Side-chain chemistry in a minibinder for ribosomal protein bS16

The site on small ribosomal subunit protein bS16 posed a mixed chemical problem. Aromatic rings, prolines and leucines lay among both basic and acidic side chains, so a binder had to cover nonpolar surface while accommodating charges of either sign. Burying a nonpolar group is generally favorable, whereas burying a polar one costs hydration that a new partner must repay.

Target sequence: MVRLRLTRVGKKKQPSYRLVAANSTSPRDGRFIEILGHYNPLTDPPTVVFKEDKILAWLQKGAQPTDAVKQLLVTGGIWQKFTGKEHKWPEPPKQEPAPSPAPEASVPSEAVKEPVETA

Starting binder, 71 residues: GLEELEILLERLFRMLDSLLASMITFDYQYKGSYYYKEIMRIFREMIIAITDAIDEVEEAIEEEEEALRHQ

Computed backbone of the complex, before any changes:
Amino acid sequence: MVRLRLTRVGKKKQPSYRLVAANSTSPRDGRFIEILGHYNPLTDPPTVVFKEDKILAWLQKGAQPTDAVKQLLVTGGIWQKFTGKEHKWPEPPKQEPAPSPAPEASVPSEAVKEPVETA
Amino acid sequence: GLEELEILLERLFRMLDSLLASMITFDYQYKGSYYYKEIMRIFREMIIAITDAIDEVEEAIEEEEEALRHQ
């Protein structure tokens, strides 16, 4: 079975990755069949490069991406081309409004009735 | 032993893959949120820590394999 996975390149404390097709029996950052792209998570913004036609060809042959590779393909639009479907992201949590303190002592509603009649 | 080191290495690679998947999803969904830059920095620090641990285990495996070749 062929997997699409990230294999580490770069120096200590500066990991970056190649996206590769590799045999599932080839463990670790070892042998691979083909380079499919590059990913550096440590840059701001992160760097992503795809060889899209090669990726699609491997997917059509049944290659299985790891979870990280799948998320890269989804964010890059390639997964959607493979499945023929638009990806529906889960809705992010809504940003809450500023917290409102609601201690019961802060609502003196009964005192409001009387001031209206001041002359 | 060599078998235990290989099991640990596989766990570390799985942890790294899950971490990268989470970081990629977070970056896409939460860019511009209040804590975005701080959380991205934490993700990067965890990536470095896991890759350092992987490097140490790979070195230990190579040392063990080399010792077995010289028996």

The binder presented two helices to the site. Helix 1 ran past target R28, Y17, A68 and W89, while helix 2 faced target R8, K13, P15, P41 and L42. All structures and binding effects described here were computed, not measured. Each variant was made from, and compared with, the best design up to that point, called the baseline. Swaps always refer to binder residues.

1. F13E, D17N and R44Q together were predicted to diminish binding. Binder E13 formed a salt bridge with target R28, but gave up the ring that had rested against target R28 and D29. Binder D17 had hydrogen-bonded to target T66 and the backbone of D67 and A68, whereas N17 only grazed A68. Binder Q44 kept the arginine's contacts. The lost hydrogen bonds and ring contact plausibly outweighed the new charge pair, and the starting design remained the baseline.

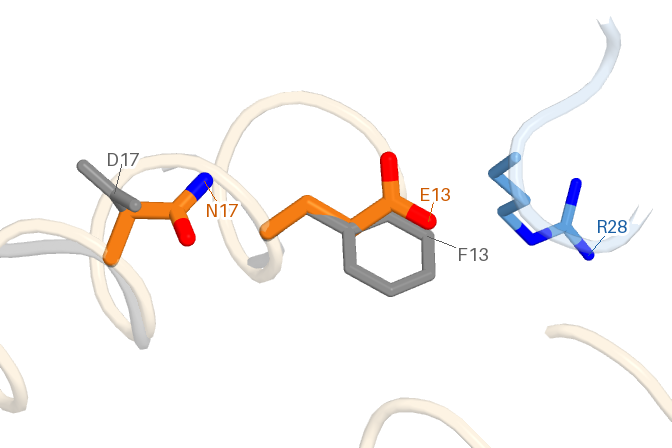
D17N and F13E near target R28, with the old binder laid onto the new pose; old side chains are gray, new ones orange and target residues blue. Here and below, any dashes link polar atoms that lie close in one sampled model; some don't hold up in repeat predictions, and the text doesn't count them.

2. Q29L, in helix 1, scored above the baseline and was carried forward. Glutamine had lain against target W89 and hydrogen-bonded to the backbone of target P90. Leucine kept only the tryptophan contact, which suggested that a nonpolar partner for that broad ring was worth more than the hydrogen bond.

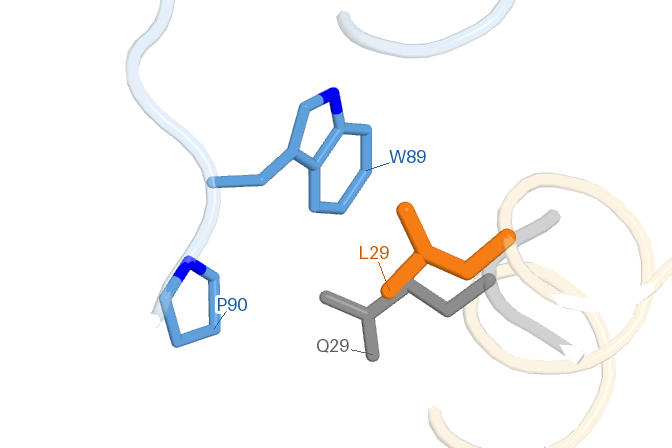
Q29L beside target W89 and P90.

3. With E10G and A21M, predicted affinity was essentially unchanged. Glycine removed a marginal contact with target R28. Methionine preserved alanine's contacts with target D67 and A68 and also reached Q71. There seemed to be room for a longer neutral side chain at binder position 21, but the pair brought no net benefit and was not kept.

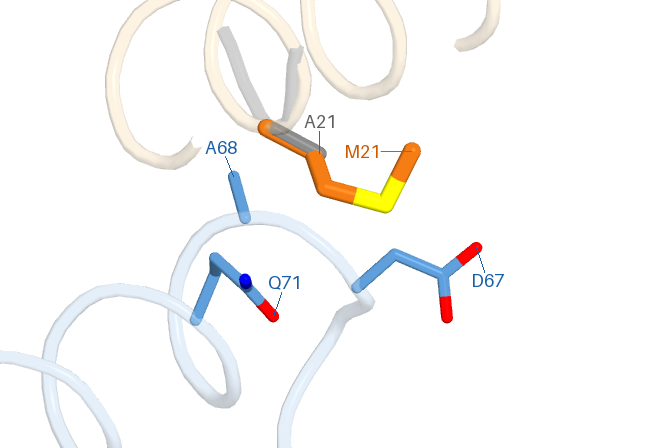
A21M with target D67, A68 and Q71, the old binder laid onto the new pose.

4. The combination of E6Y, L9K and A21D was far inferior by the score. Binder position 6 stayed clear of the target, K9 gained a salt bridge with target D29, and D21 hydrogen-bonded to target Q71. However, D21 also put a carboxylate beside that of target D67. Repulsion there was a plausible cause, although the other swaps may have contributed.

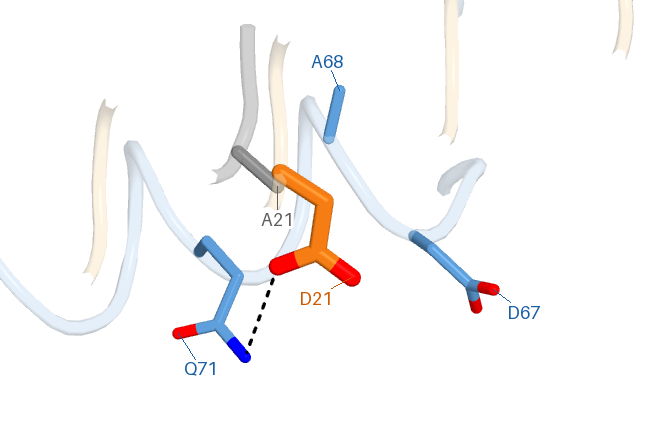
A21D among target D67, A68 and Q71.

5. L9R with L16F was expected to reduce affinity sharply. Neither residue at binder position 9 engaged the target, and F16 met target Y17 as leucine had. Binder L20 traded target Y17 for A68, T51 gained contacts with target R8 and Y17, and D52 lost its salt bridge to target K13. The ring may have displaced its neighbors. Alternatively, since this variant and the previous one both put a charge in place of L9, that leucine may have supported the binder's own fold.

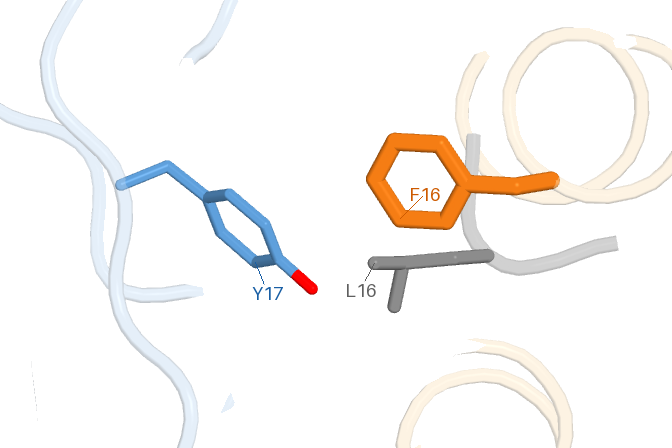
L16F next to target Y17.

6. Y28I and K37Y scored far below the baseline. Isoleucine still touched target T75 and W89, but offered less surface than tyrosine's flat ring. In helix 2, binder K37 had formed a salt bridge with target D44, which Y37 merely brushed. Either loss could have mattered, and new contacts from binder T51 to target R8 and Y17 did not compensate.

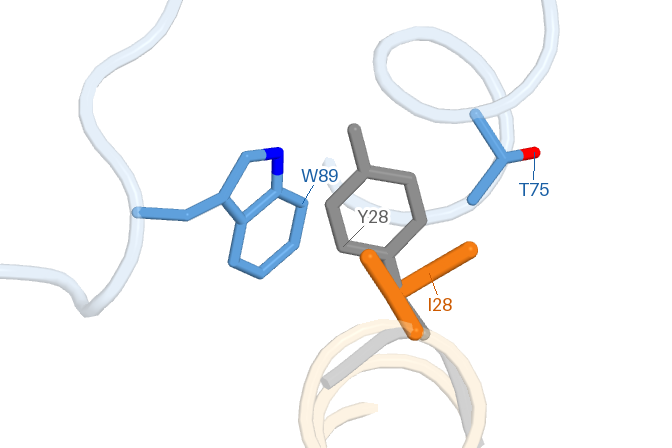
Y28I with target T75 and W89, the old binder laid onto the new pose.

7. Predicted affinity was much lower with L20V and T51L. Binder L20 had spanned target Y17 and P41, and T51 had sat against target P15. The variant could not be placed reliably on the target, so its contacts were unknown. Valine's shorter reach or leucine's extra bulk might have spoiled the fit.

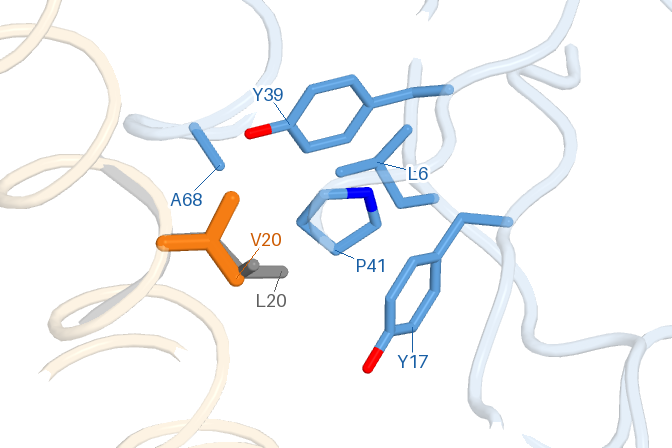
L20V with target L6, Y17, Y39, P41 and A68, the variant laid onto the earlier design's pose.

8. I61L, in helix 2, scored about level with the baseline and was not adopted. Neither isomer made a lasting contact with the target. Binder I24 lost its contact with target A68, at no evident cost. A conservative swap away from the interface apparently had little to offer.

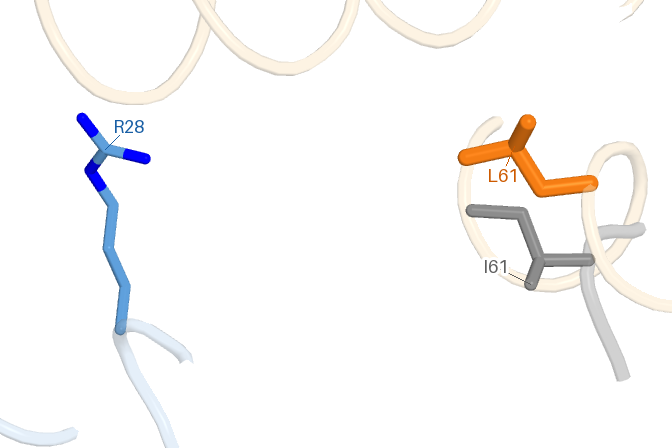
I61L, with target R28 also drawn.

9. I24L together with L29F was predicted to diminish binding severely. Binder I24 had nestled among target Y39, A68, Q71, L72 and T75, while L29 lay against target W89. No dependable binding arrangement emerged for the variant. Both swaps preserved hydrophobicity, so shape was the likelier problem, whether from the relocated branch at position 24 or the larger ring at 29.

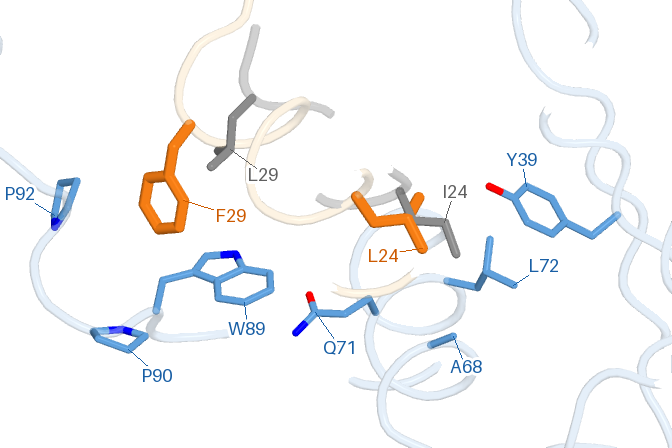
I24L and L29F with target Y39, A68, Q71, L72, W89, P90 and P92.

10. The single swap I48A proved far inferior by the score. From helix 2, isoleucine had reached target K13 and L42, but alanine held on to neither. The binder settled in a different position, where its E58 formed a salt bridge with target R8. That did not make up the loss, suggesting that the bulk of I48 helped seat helix 2.

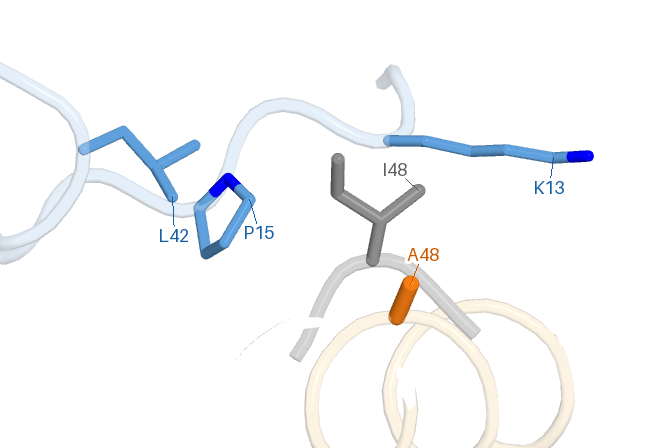
I48A near target K13, P15 and L42.

11. D27N and I39V were expected to enhance affinity, and both entered the baseline. Binder N27 lay against target P46 just as aspartate had, and neither residue at binder position 39 engaged the target. The contacts therefore did not explain the gain. A neutral amide may have been cheaper to shield from water beside proline, but neither swap was tested alone.

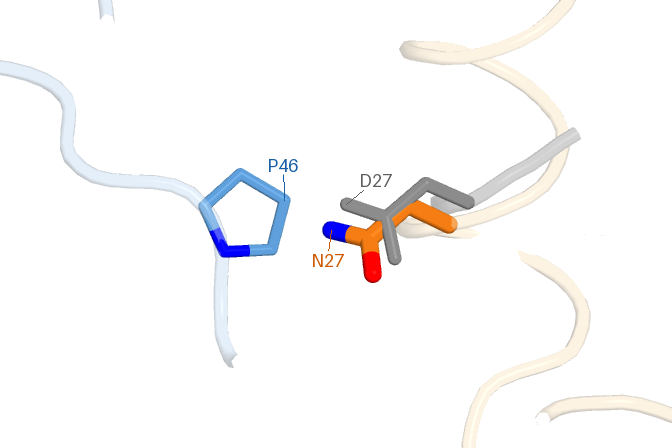
D27N beside target P46.

12. Predicted affinity was higher with F13Y, D52E and E58K, and all three were kept. In the baseline, binder F13 had touched only target R28; tyrosine retained that contact and also hydrogen-bonded to target D29. Binder E58 had lacked a partner, whereas K58 formed a salt bridge with the same aspartate. Binder E52 touched target K13 without the former salt bridge, and Y30 gained contact with target P92. Complementing target D29 seemed the likeliest benefit, though the credit could not be divided.

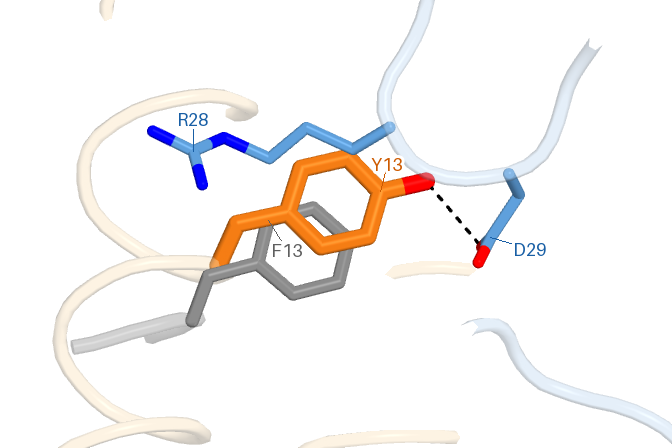
F13Y with target R28 and D29.

13. L20I, M23V and I24F, all in helix 1, scored far below the baseline. Binder I20 kept target Y17 and gained L6, Y39 and A68, but left P41. The shorter V23 also lost target P41 and only skimmed Y39, while F24 gave up target A68 and T75. Binder R44 now leaned on P41 but lost its hydrogen bond to that residue's backbone, and N27 left target P46. The new shapes apparently fitted this nonpolar patch less well despite the added contacts.

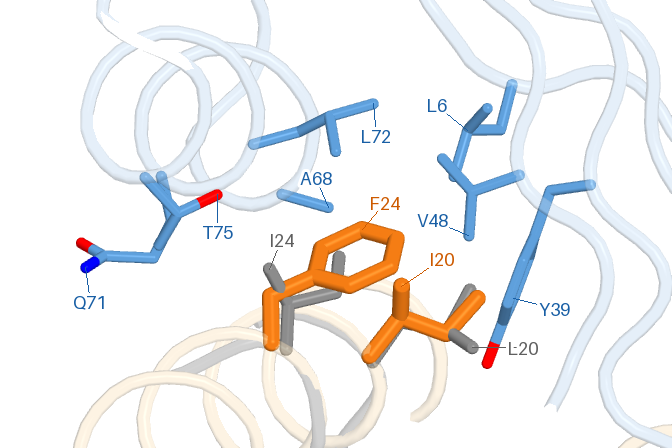
I24F and L20I with target L6, Y39, V48, A68, Q71, L72 and T75, the old binder laid onto the new pose.

14. L16E, M23F and T51V left predicted binding about the same. Binder E16 stayed against target Y17 and added a hydrogen bond to it. F23 extended methionine's contact with target P41 to Y39 and P46, and V51 remained on target P15. Meanwhile, binder L20 lost target P41 and I24 lost target T75. Gains and losses may have canceled, and the baseline stood.

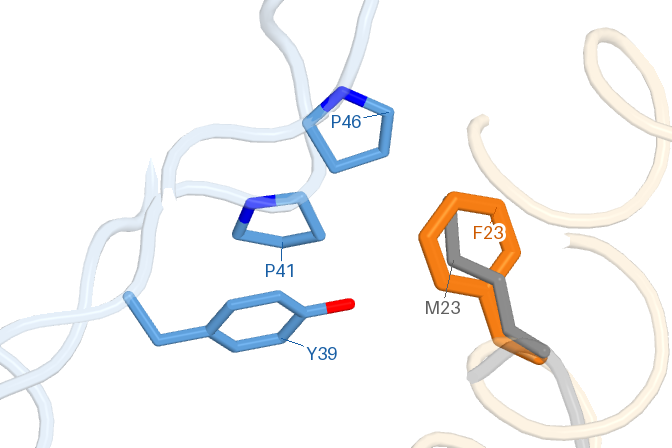
M23F among target Y39, P41 and P46.

15. M23F and T51V, this time with L16 retained, also matched the baseline by the score and were not kept. Binder F23 touched target P41 and P46, and V51 touched target R8 and P15, but L16 lost target Y17 and I47 lost target P41. Comparison with the previous variant implied that L16E made little difference in this background, perhaps because its hydrogen bond repaid the cost of partly burying a charge.

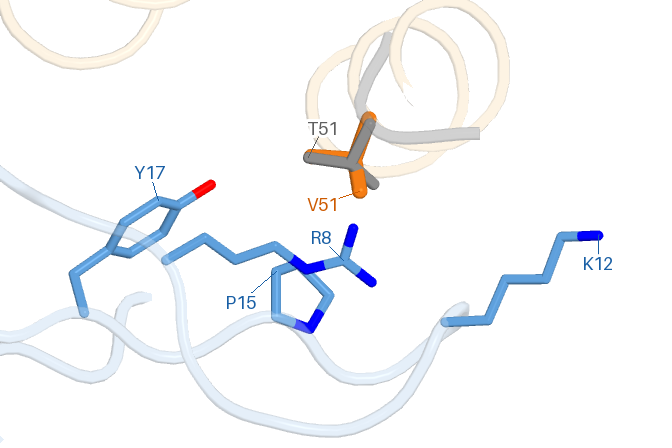
T51V with target R8, K12, P15 and Y17.

16. L29M, Y30R and R44E were inferior by the score. Binder M29 touched target W89 and P90, but R30 lost tyrosine's contact with target P92. Binder R44 had hydrogen-bonded to the backbone of target P41 and T43; glutamate, which cannot donate to backbone carbonyls, kept only the contact with target L42. Binder I24, M40 and I47 also lost contacts. These losses plausibly outweighed what T51 and E52 gained around target R8 and K12.

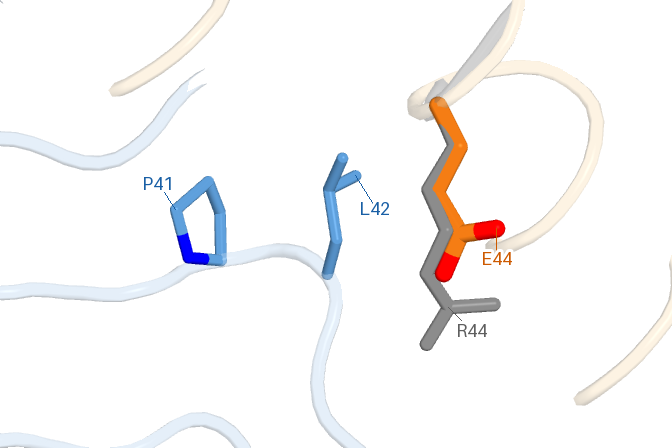
R44E near target P41 and L42, the old binder laid onto the new pose.

17. Y36L and K58V were expected to reduce affinity greatly. Binder Y36 had made only a glancing contact with target P46, and leucine made none that lasted. Valine could not reproduce the salt bridge from binder K58 to target D29. Binder D17 also lost its hydrogen bond to the backbone of target D67, and L20 moved from target Y17 to Y39. The result fitted a useful role for the lysine without isolating it.

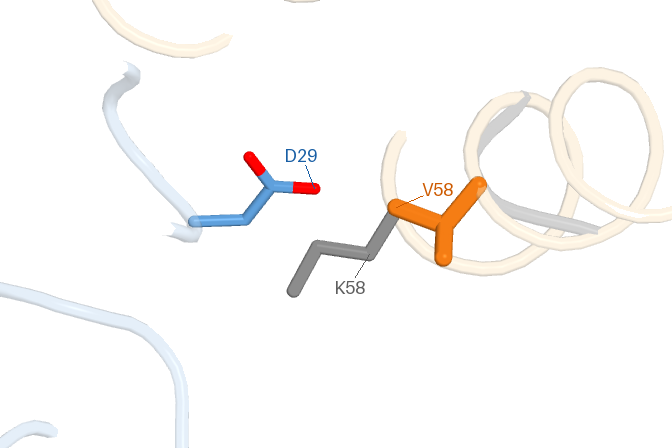
K58V near target D29, the old binder laid onto the new pose.

18. L20R alone made predicted affinity far lower. Leucine had lain between target Y17 and P41, and with arginine there the binder had no trustworthy placement. A long, charged side chain probably could not be accommodated in this largely nonpolar space. Along with the valine and isoleucine variants, this suggested that both the chemistry and the shape of leucine mattered.

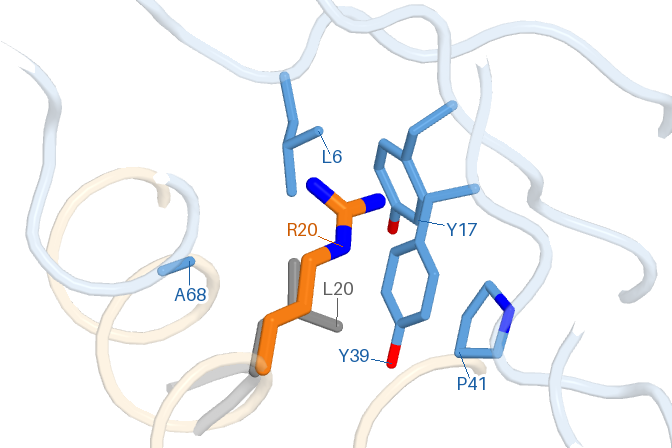
L20R with target L6, Y17, Y39, P41 and A68, the variant laid onto the earlier design's pose.

19. Y13Q with R44L was predicted to diminish binding substantially. Binder Q13 still touched target R28 but lost the hydrogen bond to target D29. Binder L44 rested against target P41 and L42 but could not donate hydrogen bonds to their loop. The binder moved, gaining contacts with target P15 and R8 while L20, I24 and Y30 each lost one. Removing polar anchors from both helices may have allowed the slip.

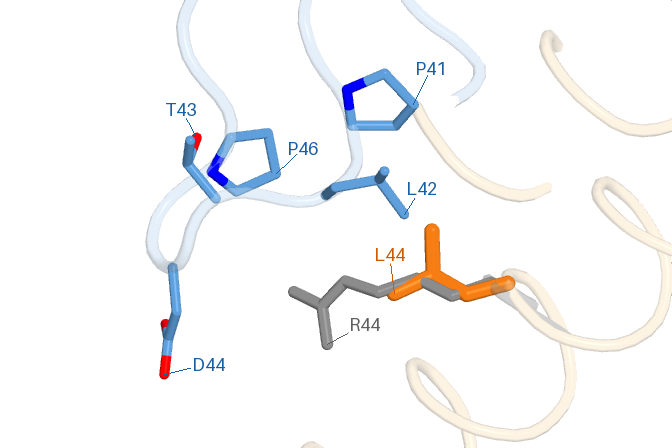
R44L with target P41, L42, T43, D44 and P46.

The best design overall was variant 12, which carried F13Y, D27N, Q29L, I39V, D52E and E58K. It scored far above the starting binder, and its interface was predicted with confidence.

Final binder: GLEELEILLERLYRMLDSLLASMITFNYLYKGSYYYKEVMRIFREMIIAITEAIDEVKEAIEEEEEALRHQ

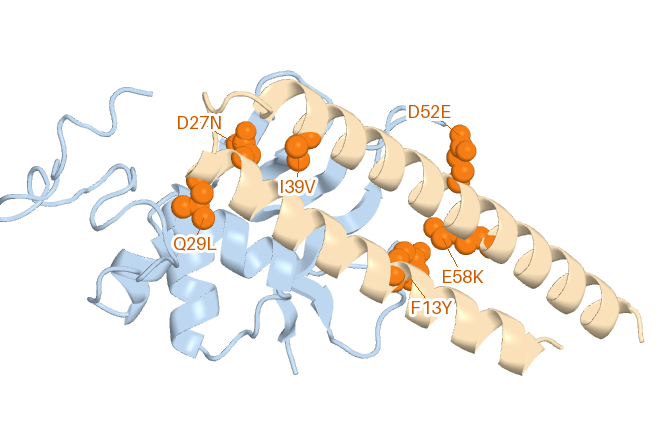
The final complex, with the target pale blue, the binder pale orange and side chains that differ from the start as orange spheres.

The predictions favored a closely fitted nonpolar center: binder L20 against target Y17 and P41, I24 among target Y39, A68, Q71, L72 and T75, and I48 against target K13 and L42. Beside target W89 they preferred leucine to glutamine at binder position 29, with tyrosine retained at 28. The evidence was most direct for positions 20, 29 and 48, where single swaps were tested.

Around that center, the favored design used polar groups with specific partners. Binder Y13 and K58 addressed target D29, D17 hydrogen-bonded to target T66 and the adjoining backbone, R44 to the backbone of target P41 and T43, and D55 paired with target R8. Neutral N27 lay beside target P46. Binder positions 16, 21, 23 and 51 tolerated certain alternatives without predicted gain.

The predictions argued against a charge at binder position 20 and against shrinking I48. Less directly, they disfavored reshaping L20 or I24, placing an acid at 21 beside target D67, charging position 9, and removing the ring at 13 or the arginine at 44. They favored new salt bridges only in a design that preserved the existing fit.